# Nanobody replacements at the Cwc22 MI domain

## Starting design

The starting design is a nanobody (VHH) set against a largely helical face of its target, the MI domain of pre-mRNA-splicing factor Cwc22 from Aspergillus fumigatus. All structures and binding changes here are computed, not measured.

Target: NLRRTIYLTIMSSIDFEECCHKLMKISLPPGLEPELPSMIIECCSQERTYSKFYGLIGERFAKINRLWSDLFEAAFAKYYDTIHRYETNRLRNIARFFGHMLSTDAIGWHVMSVIHL

Starting binder: EVQVVESGGGLVQPGGSLRLSCAASGFSSSSRIDFIAWYRQAPGNQHERVAIILYHGTTDYRDSVKGRFTISRDNAKNTGYLQMNSLKSEDTAVYYCATSLTDDDDFSPYRRYWGQGTQVTVSS

Folding the sequences together gives this model.
Amino acid sequence: NLRRTIYLTIMSSIDFEECCHKLMKISLPPGLEPELPSMIIECCSQERTYSKFYGLIGERFAKINRLWSDLFEAAFAKYYDTIHRYETNRLRNIARFFGHMLSTDAIGWHVMSVIHL
Amino acid sequence: EVQVVESGGGLVQPGGSLRLSCAASGFSSSSRIDFIAWYRQAPGNQHERVAIILYHGTTDYRDSVKGRFTISRDNAKNTGYLQMNSLKSEDTAVYYCATSLTDDDDFSPYRRYWGQGTQVTVSS
Repeated sequence: NLRRTIYLTIMSSIDFEECCHKLMKISLPPGLEPELPSMIIECCSQERTYSKFYGLIGERFAKINRLWSDLFEAAFAKYYDTIHRYETNRLRNIARFFGHMLSTDAIGWHVMSVIHL
Repeated sequence: EVQVVESGGGLVQPGGSLRLSCAASGFSSSSRIDFIAWYRQAPGNQHERVAIILYHGTTDYRDSVKGRFTISRDNAKNTGYLQMNSLKSEDTAVYYCATSLTDDDDFSPYRRYWGQGTQVTVSS
């Protein structure tokens, strides 16, 4: 299925440039575009420790097309909303991923408005 | 419970060789290992993937280890191997094995199973 194809593409790619190249070749049916940011973040969360590999992929996609930056911004809100469900290590990896996205202006700082407490 | 155990690390001189093993167990007979990947982390660096092998034998390698490292797997033993030749001081790191199983679930996260690591030290 699509999620498995994205997963194996990410996991079989050693370099972020090659990973982006391979991911761009995947045919995404209309309406399933959110699967790509979702799987990038999921793979990142599963790492033993955070790797810049994931931030660089996210940044590349978000800077190519507003579609991707919008979808990563929506993902930020979704993960913040469910933050209490993650183990500390996974949460740390996700936070580092979005930290990279924010610090490189790949996504807008307005996403921080979902943080009310 | 799924377990992943690395072995084969040690101290070796530059130019030497080591062979790492990654054994996986504790999963049902209806599952199989999908991929086996080797990662490494040196102090002060982020961890990095160095090699991966898929179930059917497709491999990929980080450029810095191409030609020196060879990944292989024995599907009957649920074991992967990393043959490391022509070792350099920059290969010094803790090496971790990661695996995944063939779980078919459209909406659940794909689980990755990690070993505890094996130290490789290349020093004269």

Numbering runs sequentially along each chain, with no antibody scheme. The binder's CDR1 residues D34 and F35 and CDR3 residues Y110 and R112 cover target R4, Y7 and M11, and R112 also pairs with target E47. Framework residues, including H47, Y96 and W114, meet the target loop around E47 and R48.

## Trial 1: D34->E/L54->F/D104->K

Put simply, these replacements are predicted to make the binder stick more tightly, and they form the current lead. E34 keeps the salt bridge to target R4 and also reaches L8. In CDR2, F54 rests on target S12, where leucine had no lasting contact. Position 104 stays unengaged, so the added reach at 34 and 54 is the likelier explanation.

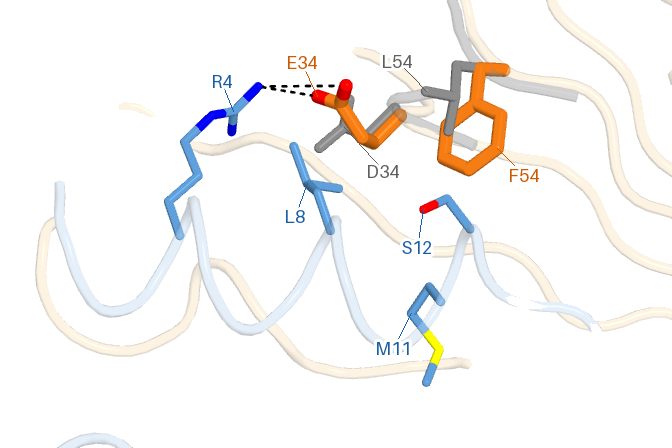
D34->E and L54->F, with old side chains gray, new ones orange, and target R4, L8, M11 and S12 blue. The close-ups each come from a single predicted structure, whose polar contacts are dashed; the text counts only contacts that most of the models share.

## Trial 2: D60->S/Y110->F

The expected effect is stronger binding, and both replacements carry forward. D60 in CDR2 sits near the like-charged target E18, whereas neutral S60 just brushes target S12 and I14. F110 keeps target R4 and Y7 but loses tyrosine's contacts with R3 and M39. Relief of repulsion plausibly helps, though neither replacement is tested alone.

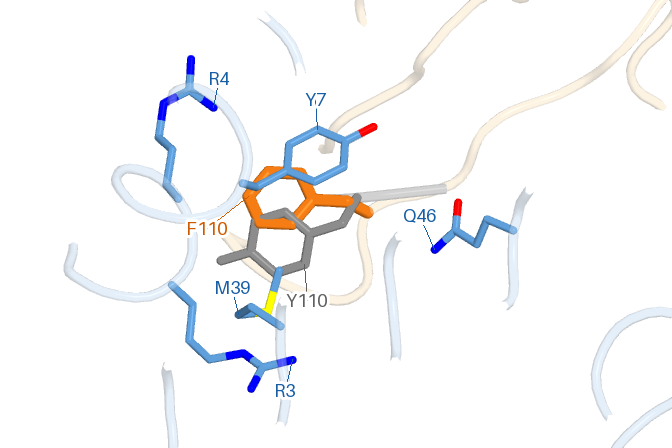
Y110->F beside target R3, R4, Y7, M39 and Q46.

## Trial 3: F107->H/F110->W

Relative to the current lead, modelled binding is about unchanged, so the lead stands. In CDR3, H107 gives up phenylalanine's contact with target N1. W110 meets target R4, Y7 and Q46 as F110 does, so the larger ring appears to fit without adding much.

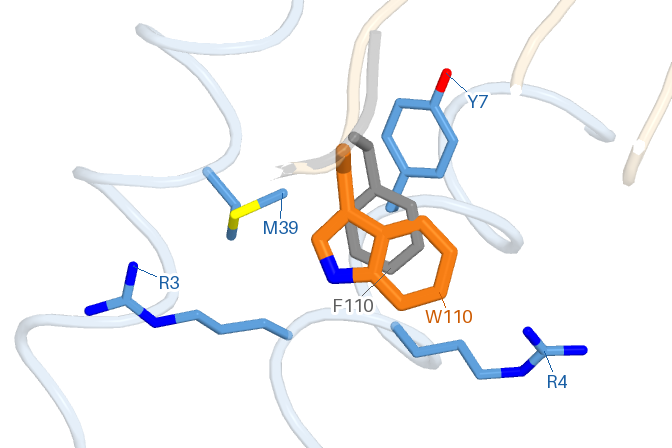
F110->W beside target R3, R4, Y7 and M39.

## Trial 4: F110->V/R112->N

The computed effect on binding is negative, and the pair is dropped. V110 touches target Y7 but no longer R4. N112 hydrogen-bonds to target Y7 but loses arginine's salt bridge to E47, its bond to the C43 backbone and its packing against M11 and Q46. Shortening both side chains probably leaves too much surface uncovered.

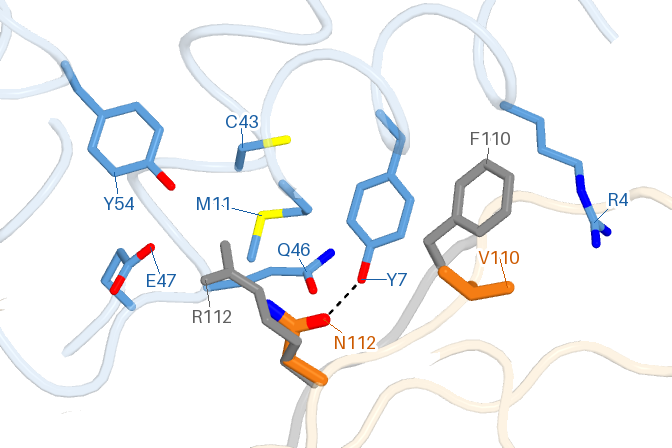
F110->V/R112->N among target R4, Y7, M11, C43, Q46 and E47.

## Trial 5: F35->M/F110->S

With this pair, the modelled complex seems more loosely bound, and neither is kept. M35 only grazes target Y7 and M11, which F35 lies against. S110 retains the backbone hydrogen bond to target Q46 but loses the packing against R4 and Y7, suggesting that a small polar group cannot stand in for the ring.

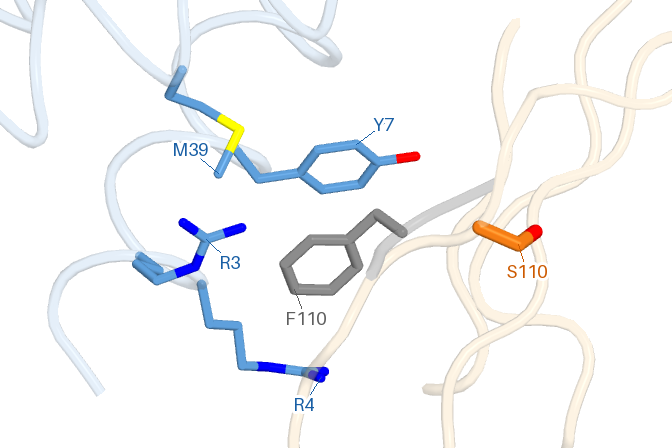
F110->S beside target R3, R4, Y7 and M39.

## Trial 6: E34->D/F110->Y

Restoring these starting residues is predicted to loosen the binder's grip, so the current lead stays. The shorter D34 still pairs with target R4 but loses L8. Y110 adds contact with target R3, and its backbone hydrogen bond moves from target Q46 to Y7. New polar contacts elsewhere in CDR3 apparently do not compensate.

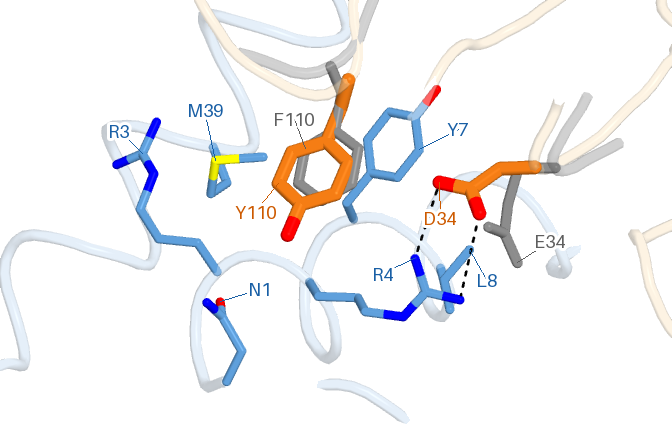
E34->D/F110->Y near target R3, R4, Y7 and L8.

## Trial 7: T58->S/P109->G

Binding is expected to get stronger, and this becomes the current lead. Neither position holds a target contact before or after. Elsewhere, binder F107 gains packing against target R4, and binder R111 forms a salt bridge with target E87. Glycine may let CDR3 settle differently, but the evidence is indirect.

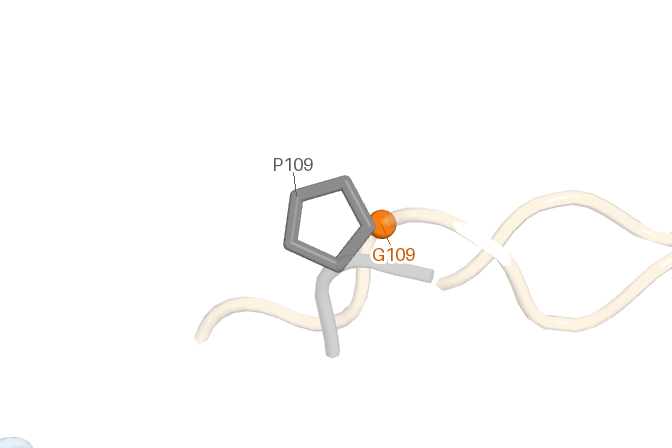
P109->G, with no target residue close enough to draw.

## Trial 8: F35->W/F110->V/R112->N

Against the current lead, predicted binding deteriorates, and the set is discarded. W35 keeps target Y7 and M11 and adds a hydrogen bond to Y7, while V110 retains target Y7 and Q46. N112 again loses target M11, C43 and E47. The larger ring at 35 does not rescue the shortened CDR3 pair.

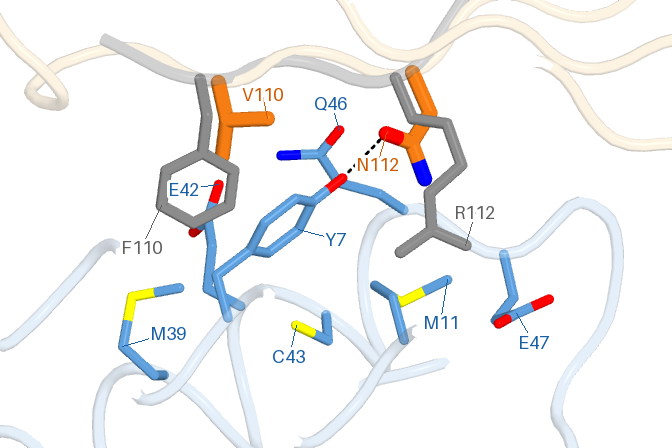
F110->V and R112->N among target Y7, M11, C43, Q46 and E47.

## Trial 9: H56->D/R112->M

The computed effect is slightly positive, and both carry forward. Position 56 in CDR2 makes no lasting contact either way. M112 holds target Q46 but gives up M11, C43 and the E47 salt bridge, which therefore looks dispensable. Binder R49 now lies against target M11, and binder S60 bonds to the target S12 backbone, perhaps offsetting those losses.

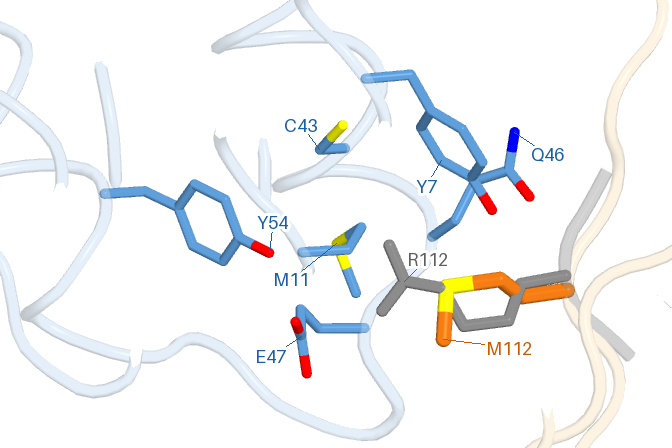
R112->M among target M11, C43, Q46 and E47.

## Trial 10: E34->D/F110->Y/M112->R

With these reversions, the modelled complex seems looser, and the current lead is unchanged. D34 trades packing against target L8 for a hydrogen bond to Y7. In the lead, F110 now reaches target M39 and C43, both of which Y110 misses. R112 recovers its salt bridge to target E47, but the recent gains at binder R49 and S60 disappear.

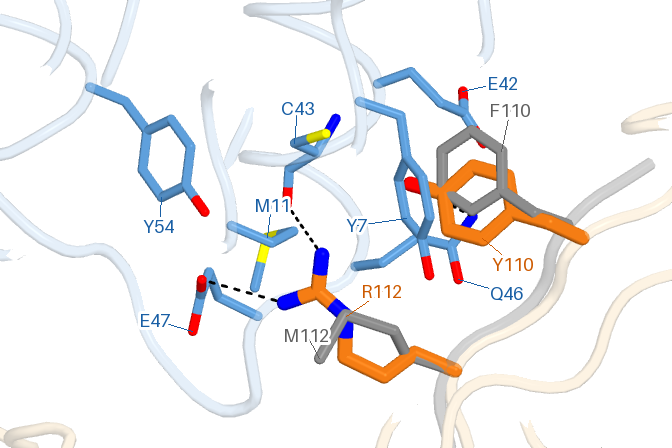
F110->Y and M112->R among target Y7, M11, E42, C43, Q46 and E47.

## Trial 11: S60->D/S100->N

This pair is predicted to make the binder stick far less tightly, and it is dropped. D60 loses the bond to the target S12 backbone and puts negative charge back near target E18. N100, in CDR3, keeps serine's hydrogen bond to target Y7 and adds packing there, while binder R49 and I52 lose their packing against target M11. Repulsion at 60 would agree with trial 2, although N100 may share the blame.

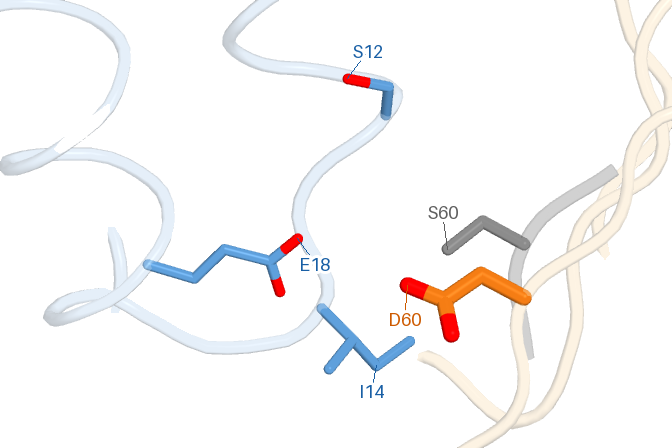
S60->D near target S12, I14 and E18.

## Trial 12: F107->Q/M112->L

The expected result is weaker binding, so neither is kept. F107 spans target R3, R4 and Y7, whereas Q107 engages only R4, albeit with a hydrogen bond. L112 meets target Q46 as methionine does, which makes the lost ring the more plausible cause.

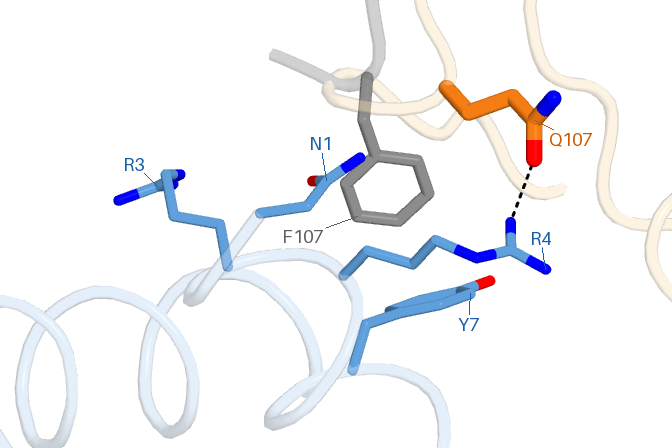
F107->Q beside target N1, R3, R4 and Y7.

## Trial 13: F35->G/S100->T

Relative to the current lead, computed binding improves, and both are adopted. G35 loses nearly all of phenylalanine's contact with target Y7 and M11. T100 keeps the hydrogen bond to Y7 and also packs against it. Binder E34 and F54 gain contact with that tyrosine as binder F110 loses it. Removing the ring may give these neighbours room to regroup.

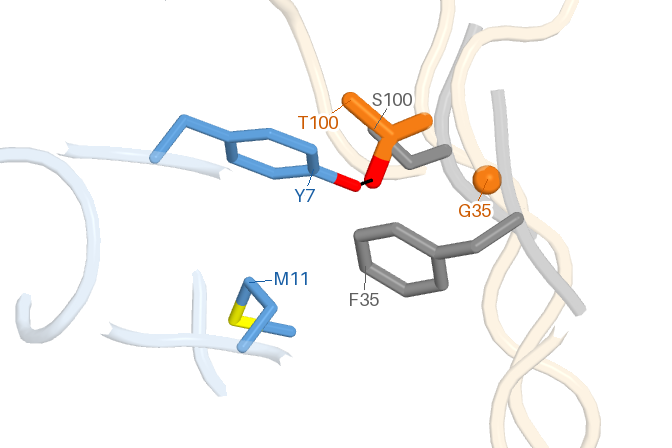
F35->G/S100->T beside target Y7 and M11.

## Trial 14: F107->L/R111->W

The predicted effect is slightly negative, and the current lead stands. L107 keeps target R4 and gains a backbone bond to N1, but loses R3 and Y7. W111 escapes the like charge of target R90, yet forfeits the E87 salt bridge and only skims target Q46. The losses seem narrowly to outweigh the gains.

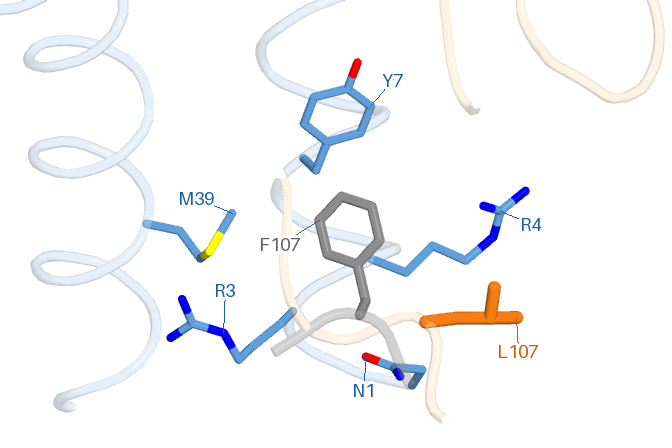
F107->L beside target N1, R3, R4 and Y7.

## Final design

The best design comes from trial 13 and is predicted to bind far better than the start, with a confidently modelled interface. It carries D34->E/F35->G/L54->F/H56->D/T58->S/D60->S/S100->T/D104->K/P109->G/Y110->F/R112->M.

Final binder: EVQVVESGGGLVQPGGSLRLSCAASGFSSSSRIEGIAWYRQAPGNQHERVAIIFYDGSTSYRDSVKGRFTISRDNAKNTGYLQMNSLKSEDTAVYYCATTLTDKDDFSGFRMYWGQGTQVTVSS

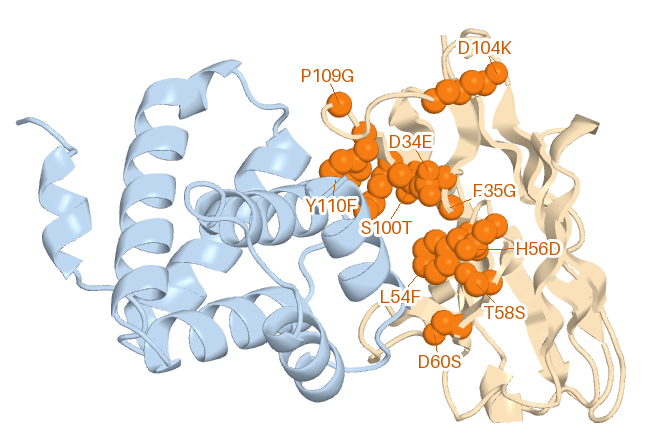
The final complex, with the target pale blue, the binder pale orange and side chains that differ from the start as orange spheres.

## What this target wants

Because the replacements come in groups, single-position preferences are inferences. The predictions favor broad coverage of the target helix bearing R4, Y7 and M11: glutamate at binder 34 to pair with R4, phenylalanines at 54 and 107, and threonine at 100 together with glycine at 35. Against the target helix from M39 to Q46, they favor binder F110 and M112, with glycine at 109 possibly easing the loop's fit. A small neutral residue suits binder 60, binder R111 pairs with target E87, and the unchanged framework holds target E47 and R48.

The predictions disfavor designs with aspartate at 60 near target E18, valine, serine or tyrosine at 110, asparagine at 112, or glutamine or leucine at 107 once its ring lies along the helix.